# Fitting a minibinder to a RadC family protein

The site on this RadC family protein from Gammaproteobacteria poses a problem of mixed chemistry. Leucine, alanine and isoleucine side chains form a greasy helical surface, while glutamates, glutamines and an arginine lie close by. A binder has to cover the nonpolar surface while accommodating neighbors that would otherwise interact with water.

The target sequence is: MHKQITSDKSAEFNSERELLDKAYLLIQSRFKQGEGFTEPSMVKEFVQGSYQQCSTEVAGLLLLDSQHRLIDNVEFEEGEELAASMVYREVLKVNAAAVIVSYFSPSKELNHSDKEHELSTLKSALNLIDVSLLDCMLVTDEVVSLAERGLL

The starting minibinder, 86 residues long, is: SLDEYVKNMAKIIKELAEVIKQLEAIAKQYPPGSEEKRKLLKEIKILKFLFSKMAKETKRDARKLKNKKLGRETIAFLNELEKELQ

The predicted pose of the binder on its target:
């Protein structure tokens, strides 16, 4: 099961959590227009906000257009693997030109070497349909960009 | 277009200001010194920083508009929203 963050359509009284979620959706919407994601720090800000309310392991997929604007953000629950077939489905659904992958772990160290083969395979698979894997963000108490470290 | 971008961002920033005000109202309901109040006020501080950054960036774009009336109106509007949240 994957969780898609959508805007709250209710204009009624909202819980604290719903208001916080709405605030971050509004903040994130600035990435859906303008120049898009032009540097890693913008992506780090986005994923840190996206996982602020999470208490379990989450994998995430940022779906981007050819100008690297955010089309959609899809999250996958604990225990779901980010398989190439699932990524293909989401990419084709919105006609994305690029993706950024993220992994959040609230209590575990994320090991980039364990992800290296899977990400290389995913990158090759996406290239077959002319989609770029731009980066992978490992999110714990800090955010690490694998592209910045030359590991992608 | 840049005109549409600036208009859309002003609407988003207005809605964000309204959400922040609602969160402030919730924070007032918590007992002074409670952990719940402390955590929410910390979140509100982060949201206000991001709000201010978005408003500053949008005012910068508004200054670039060929439509000078829209630019001036947008800047004045965002300045007023910033005052409301201080």
């Amino acid at each position: 099961m994957h969780k898609q963050i959508t805007s709250d359509k209710s204009a009624e009284f909202n819980s604290e959590r719903e208001l916080l979620d709405k605030a971050y959706l509004l903040i994130q919407s600035r990435f859906k227009q303008g120049e898009g994601f032009t540097e890693p720090s913008m992506v780090k800000e986005f994923v840190q906000g996206s996982y602020q309310q999470c208490s379990t392991e989450v994998a995430g997929l940022l779906l981007l257009d050819s100008q690297h604007r955010l089309i959609d953000n899809v999250e996958f629950e604990e225990g779901e693997e980010l398989a190439a077939s699932m990524v293909y489905r989401e990419v084709l659904k919105v006609n994305a030109a690029a993706v950024i992958v993220s992994y959040f772990s609230p209590s575990k160290e994320l090991n980039h070497s364990d992800k290296e083969h899977e990400l290389s395979t995913l990158k090759s698979a996406l290239n077959l349909i002319d989609v770029s894997l731009l980066d992978c963000m490992l999110v714990t108490d800090e955010v690490v960009s694998l592209a910045e470290r030359g590991l992608l | 277009s840049l005109d549409e971008y600036v208009k859309n961002m002003a609407k988003i920033i207005k809605e964000l200001a309204e959400v922040i005000k609602q969160l402030e109202a919730i924070a007032k309901q918590y007992p002074p010194g409670s952990e719940e109040k402390r955590k929410l006020l910390k979140e509100i501080k982060i949201l206000k920083f991001l709000f201010s950054k978005m408003a500053k960036e949008t005012k910068r774009d508004a200054r670039k508009l060929k439509n000078k009336k829209l630019g001036r109106e947008t800047i004045a509007f965002l300045n007023e929203l910033e005052k409301e949240l201080q």

All structures and binding outcomes here are computed predictions, and none has been measured. Each design is made from the best design so far and compared with it. Mutations always refer to the binder.

## The two contacting helices

Should Y5Q, E15M and F49K be made together, recognition of the target is predicted to improve. On helix 1, Y5 rests against target Q33 and G34, whereas Q5 makes a backbone hydrogen bond with Q33. M15 lies against target L26 as E15 did, and position 49 on helix 2 has no lasting contact either way. No single mutation can be credited, and all three carry forward.

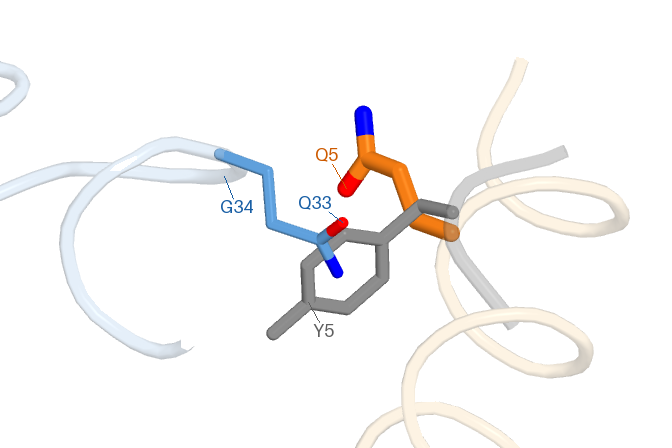
Y5Q beside target Q33 and G34, with the old side chain gray, the new one orange and target residues blue. The close-ups each come from a single predicted structure, whose polar contacts are dashed; the text goes by what most predictions agree on, which may be fewer bonds.

Q22P makes the binder neither tighter nor looser in the prediction. Proline touches target L19 just as glutamine does, which suggests that the amide contributes little. Proline generally strains helices, although no cost shows here. Q22 stays.

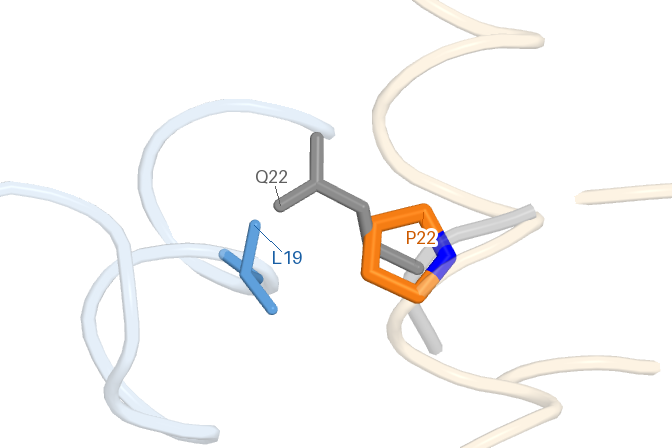
Q22P next to target L19.

V19Q, E43L and L50K in the binder greatly weaken predicted binding. Before the change, V19 sits among target L19, K22 and A23, E43 hydrogen bonds to target Y24 and Q52, and L50 meets target I27 and E45. Afterward, the binder cannot be placed reliably. Putting polar groups on greasy surface while removing a hydrogen-bonding side chain is a plausible cause, and the set is dropped.

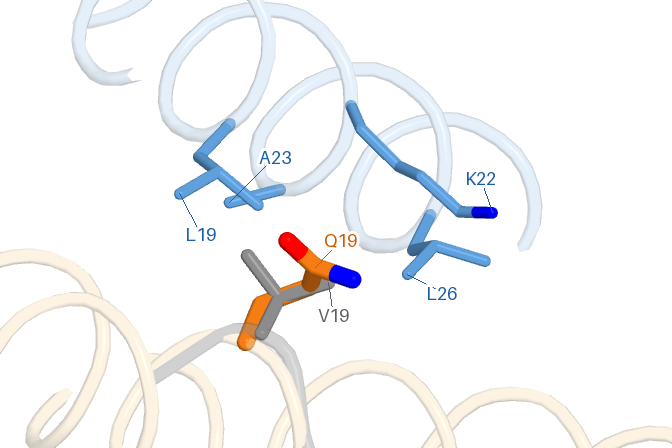
V19Q, laid onto the earlier design's pose, with target L19, K22, A23 and L26.

Within the binder, the combination of L16N, L23A and E57N sharply decreases predicted affinity. L16 normally covers target A23, L23 covers target L19 and L20, and E57 forms a salt bridge with target R30. Again no dependable arrangement emerges. The design probably suffers from losing nonpolar bulk and a charge pair at once, and it is discarded.

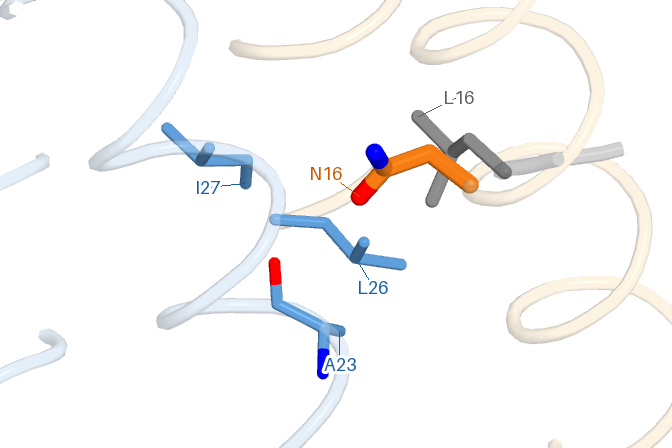
L16N near target A23, L26 and I27.

## Helix 2 and its neighbors

In this binder, L40I does not appreciably alter predicted binding. Both isomers lean on target E16, and binder Q5 picks up a contact with target Q33. The branching of the side chain seems unimportant here, and L40 is retained.

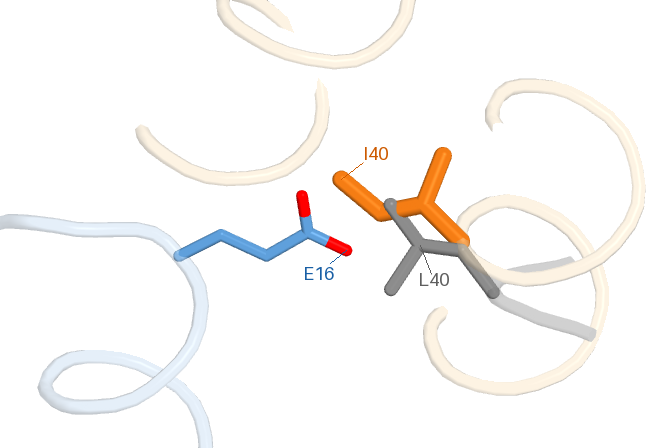
L40I against target E16.

From what the model says, E43Q likely enhances binding. The glutamate touches target L20 and Q52 and hydrogen bonds to Y24 and Q52. Glutamine keeps the bond to Y24, lies against that residue as well, and trades the Q52 bond for one to the backbone of target G49. Unlike a carboxylate, an amide can donate a hydrogen bond, and it costs less to bury, which may explain its fit.

Nearby, binder I46, K49 and L50 gain contacts with target Q48, E45 and M42, respectively, while Q5 loses its backbone bond. This becomes the best design so far.

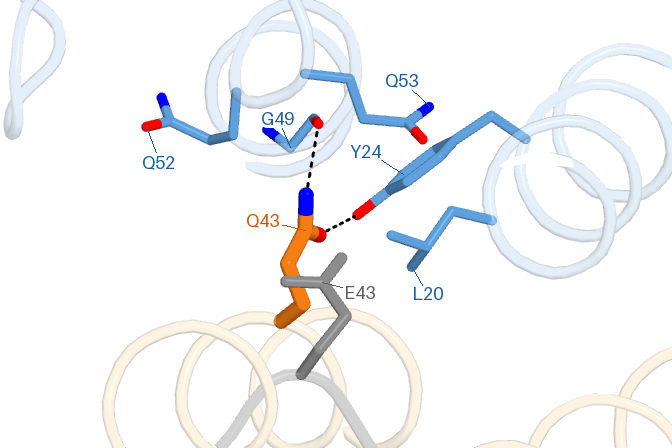
E43Q among target L20, Y24, G49, Q52 and Q53.

Should I12A, E35T and I46E be introduced, recognition of the target is expected to deteriorate. A12 only grazes target L26, which I12 covers. E46 gives up isoleucine's contacts with target Q48 and G49, and binder Q43 loses its hydrogen bonds. Position 35 stays clear of the target. The loss of nonpolar contact at 12 and 46 is a reasonable suspect, and none of the three is kept.

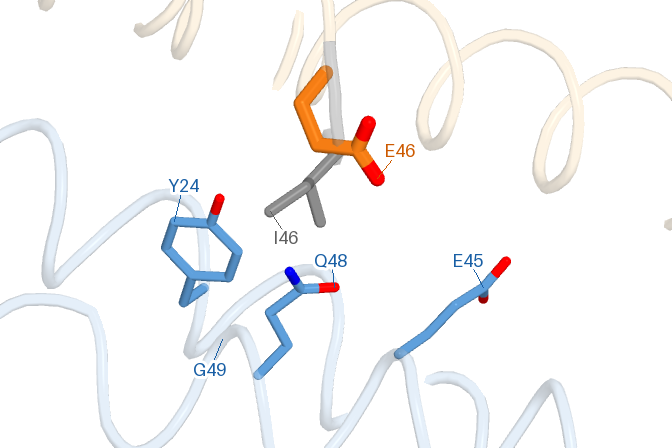
I46E near target Y24, E45, Q48 and G49.

Q5T, Q43L and M54D likely make the modelled binder much looser than the best design so far. Position 5 has no stable contact before or after. L43 touches target A23 but cannot make glutamine's hydrogen bonds. D54 forms a salt bridge with target R30 in place of methionine's contacts with I27 and R30. The binder shifts, and its L16 leaves target A23 and I27. The new charge pair apparently cannot make up for these losses, so the set is dropped.

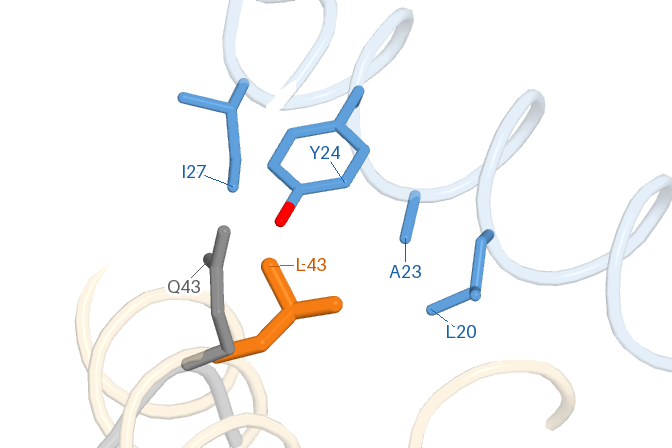
Q43L, with the old binder laid onto the new pose, beside target L20, A23, Y24 and I27.

Q43E, L47F and L50F in the binder weaken predicted binding. E43 hydrogen bonds to target Y24 and Q53 but not to the G49 backbone. F47 adds target L20 and I27 to leucine's A23 and Y24, and F50 reaches target F31 and F46. Broader contact is thus no guarantee of improvement. Undoing E43Q probably contributes to the decline, and the design is set aside.

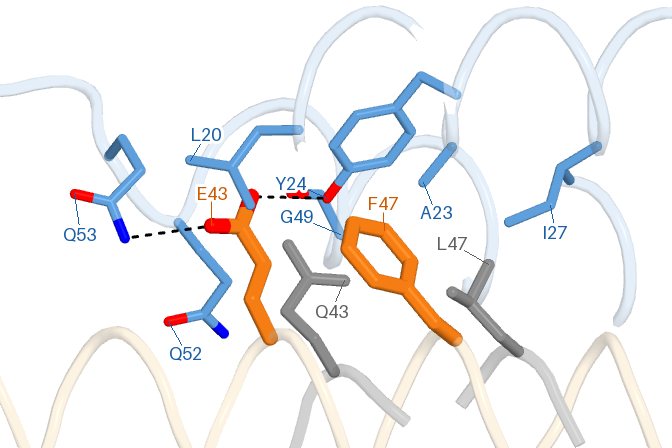
Q43E and L47F among target L20, A23, Y24, I27, G49, Q52 and Q53.

Within the binder, the L50F change alone leaves predicted affinity about the same. The ring keeps target I27 and E45 and exchanges M42 for F31 and F46. Binder K49 gains a salt bridge with target E45, while binder K53 loses a hydrogen bond to target S41. Either hydrophobic residue seems to fit, which points to position 43 or 47 for the previous decline. L50 stays.

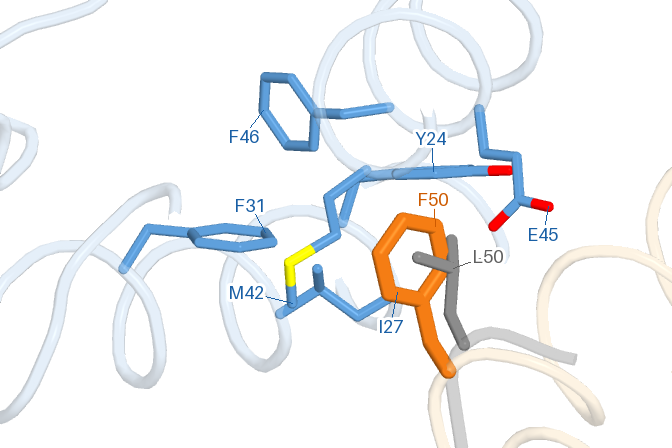
L50F near target Y24, I27, F31, M42, E45 and F46.

## The center and rim of the site

In this binder, L16V, E35Y and K42F together reduce predicted binding. The shorter V16 touches target L26 instead of A23 and I27. F42 settles against target Q52, whereas lysine only brushes target D141, and Y35 makes no lasting contact. Binder Q43 again loses its hydrogen bonds. Valine may be too short for this central position, although its effect is not isolated. The mutations are not kept.

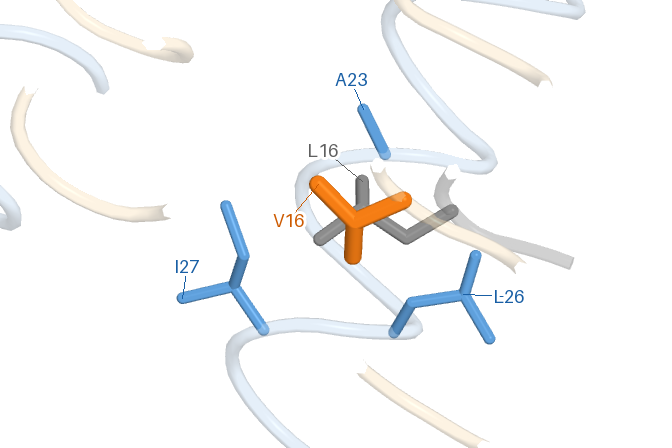
L16V beside target A23, L26 and I27.

From what the model says, K42R likely has little effect on binding. Arginine replaces the faint contact with target D141 by a hydrogen bond to target Q52. A bond at the rim competes with water, which may be why it brings no clear gain. K42 remains.

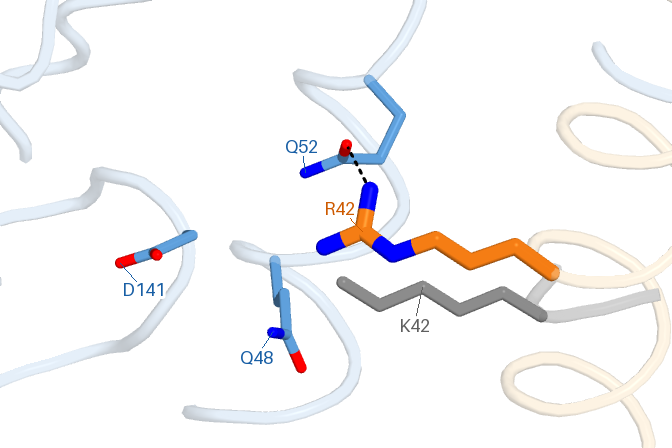
K42R near target Q48, Q52 and D141.

Should P31L be made, recognition of the target is predicted to continue essentially unaltered. Position 31 is in the loop between helices 1 and 2, and neither residue engages the target consistently. The added hydrophobic group seems to have nothing to cover, so P31 stays.

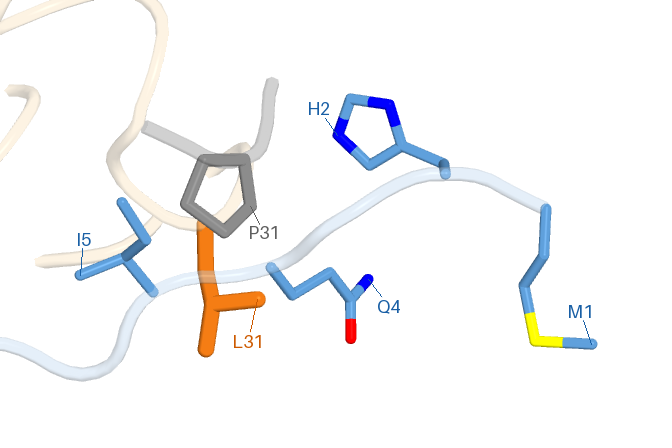
P31L with target M1, H2, Q4 and I5.

## Around target L26 and R30

M9L, M15E and E57D likely make the modelled binder tighter than the best design so far. L9 keeps methionine's contact with target R30 and adds Q33, while position 15 touches target L26 either way. The shorter D57 preserves the salt bridge to R30, hydrogen bonds to target T38, and no longer sits close to the like charge of target E35, though it remains near E39.

Binder K56 also gains a salt bridge with target E39, and binder I12 reaches R30. Aspartate may position its charge better, but the credit belongs to the set. All three carry forward, returning position 15 to its original glutamate.

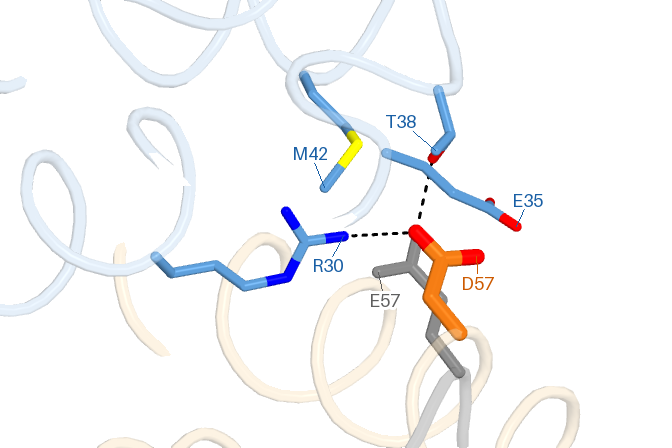
E57D among target R30, E35, T38 and M42.

I12K, E15M and D57E in the binder weaken predicted binding. K12 hydrogen bonds to target S29 and still touches L26, but loses contact with R30, whose positive charge may repel it. M15 stays against L26. E57 keeps the R30 salt bridge but loses T38, and the pairing of binder K56 with target E39 disappears. These mutations are dropped.

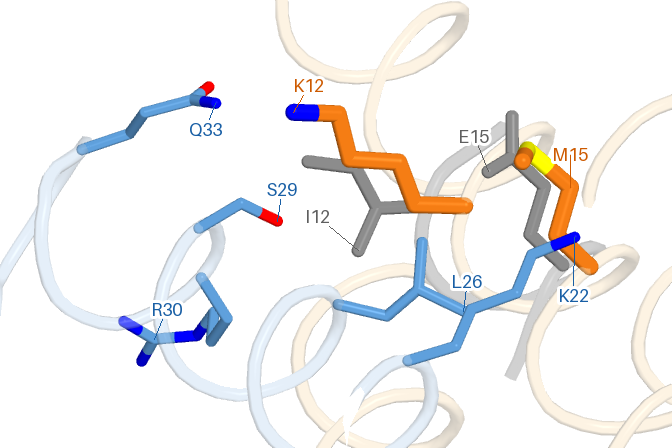
I12K and E15M near target K22, L26, S29, R30 and Q33.

Within the binder, the combination of L9I, I12V and I26S does not noticeably alter predicted affinity. I9 keeps target R30 and Q33. V12 retains target L26 while losing S29 and R30, and S26 hydrogen bonds to target E16, which isoleucine simply touches. Covering L26 with a nonpolar group may be enough at position 12, although the mutations could offset one another. The best design so far is unchanged.

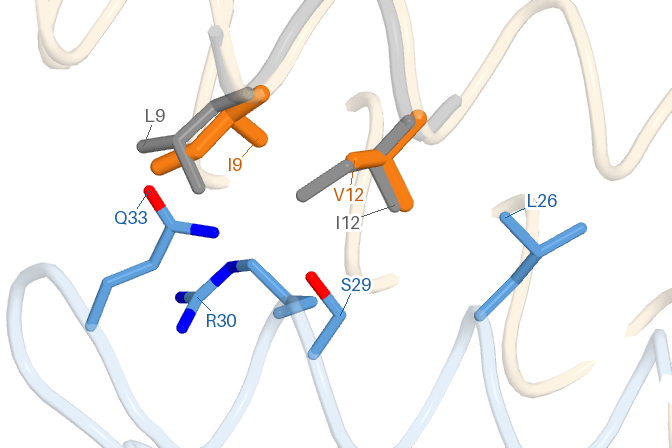
I12V and L9I beside target L26, S29, R30 and Q33.

In this binder, E15S, I46Y and D57E greatly reduce predicted binding. S15 still touches target L26. Y46 meets target Y24 and Q52 instead of isoleucine's E45, Q48 and G49, and E57 hardly reaches target R30. Binder K42 also loses a hydrogen bond to the backbone of target D141. The bulky ring may unseat helix 2, though no design tests it alone. The set is discarded.

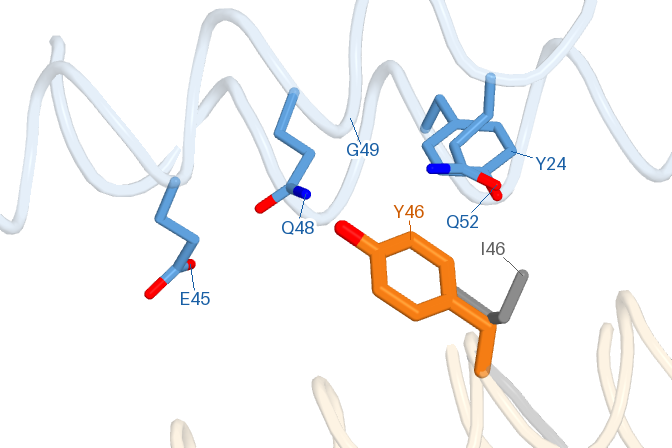
I46Y, with the old binder laid onto the new pose, near target Y24, E45, Q48, G49 and Q52.

From what the model says, N8D, I12A and D57E together likely diminish binding. Position 8 only skims target Q33 with either residue. A12 withdraws from target R30 and keeps just a faint hold on L26 and S29. E57 retains its salt bridge but again loses target T38. Both I12A and D57E recur in poorer designs, always with other mutations, so their shares remain uncertain. None of the three is kept.

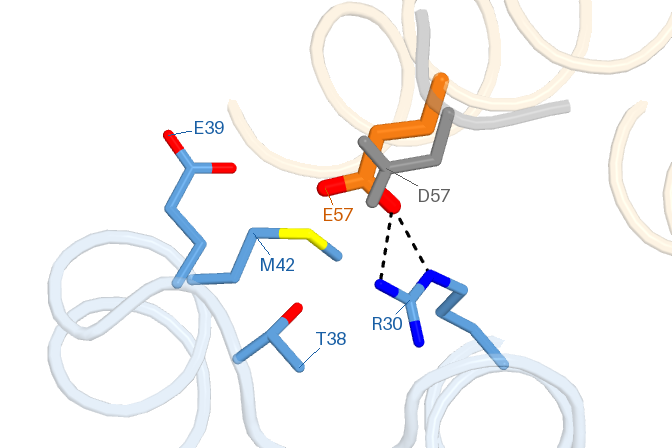
D57E near target R30, T38, E39 and M42.

## What this target wants from a binder

The best design overall carries Y5Q, M9L, E43Q, F49K and E57D. It is predicted to bind far better than the starting design, with a confidently modelled interface.

Its sequence is: SLDEQVKNLAKIIKELAEVIKQLEAIAKQYPPGSEEKRKLLKQIKILKKLFSKMAKDTKRDARKLKNKKLGRETIAFLNELEKELQ

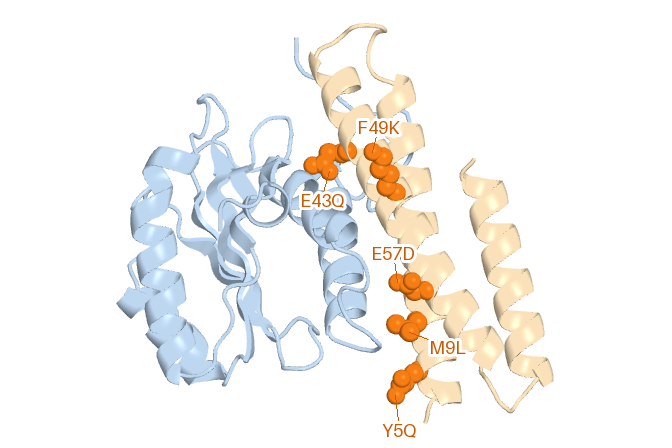
The final complex, with the target pale blue, the binder pale orange and side chains that differ from the start as orange spheres.

The predictions favor a nonpolar center, with binder L16, V19, L23, L47 and L50 covering target L19, L20, A23, Y24 and I27. Position 50 accepts leucine or phenylalanine. Isoleucine or valine suits position 12 over target L26, and isoleucine suits position 46 beside target Q48 and G49.

Polar side chains are favored where they meet specific partners. The clearest case, supported by a single mutation, is glutamine at 43, which hydrogen bonds to target Y24 and the G49 backbone. Aspartate at 57, linking target R30 and T38, and leucine at 9, against R30 and Q33, are favored on the evidence of combined mutations. Positions 22, 31, 40 and 42 tolerate the single substitutions tried.

The predictions argue against shrinking the central side chains or making them polar, and against leucine at 43, alanine or lysine at 12, glutamate or tyrosine at 46, aspartate at 54, and a return to glutamate at 57. Each of these warnings rests on mutations made in groups, so it applies more firmly to the combination than to any one residue.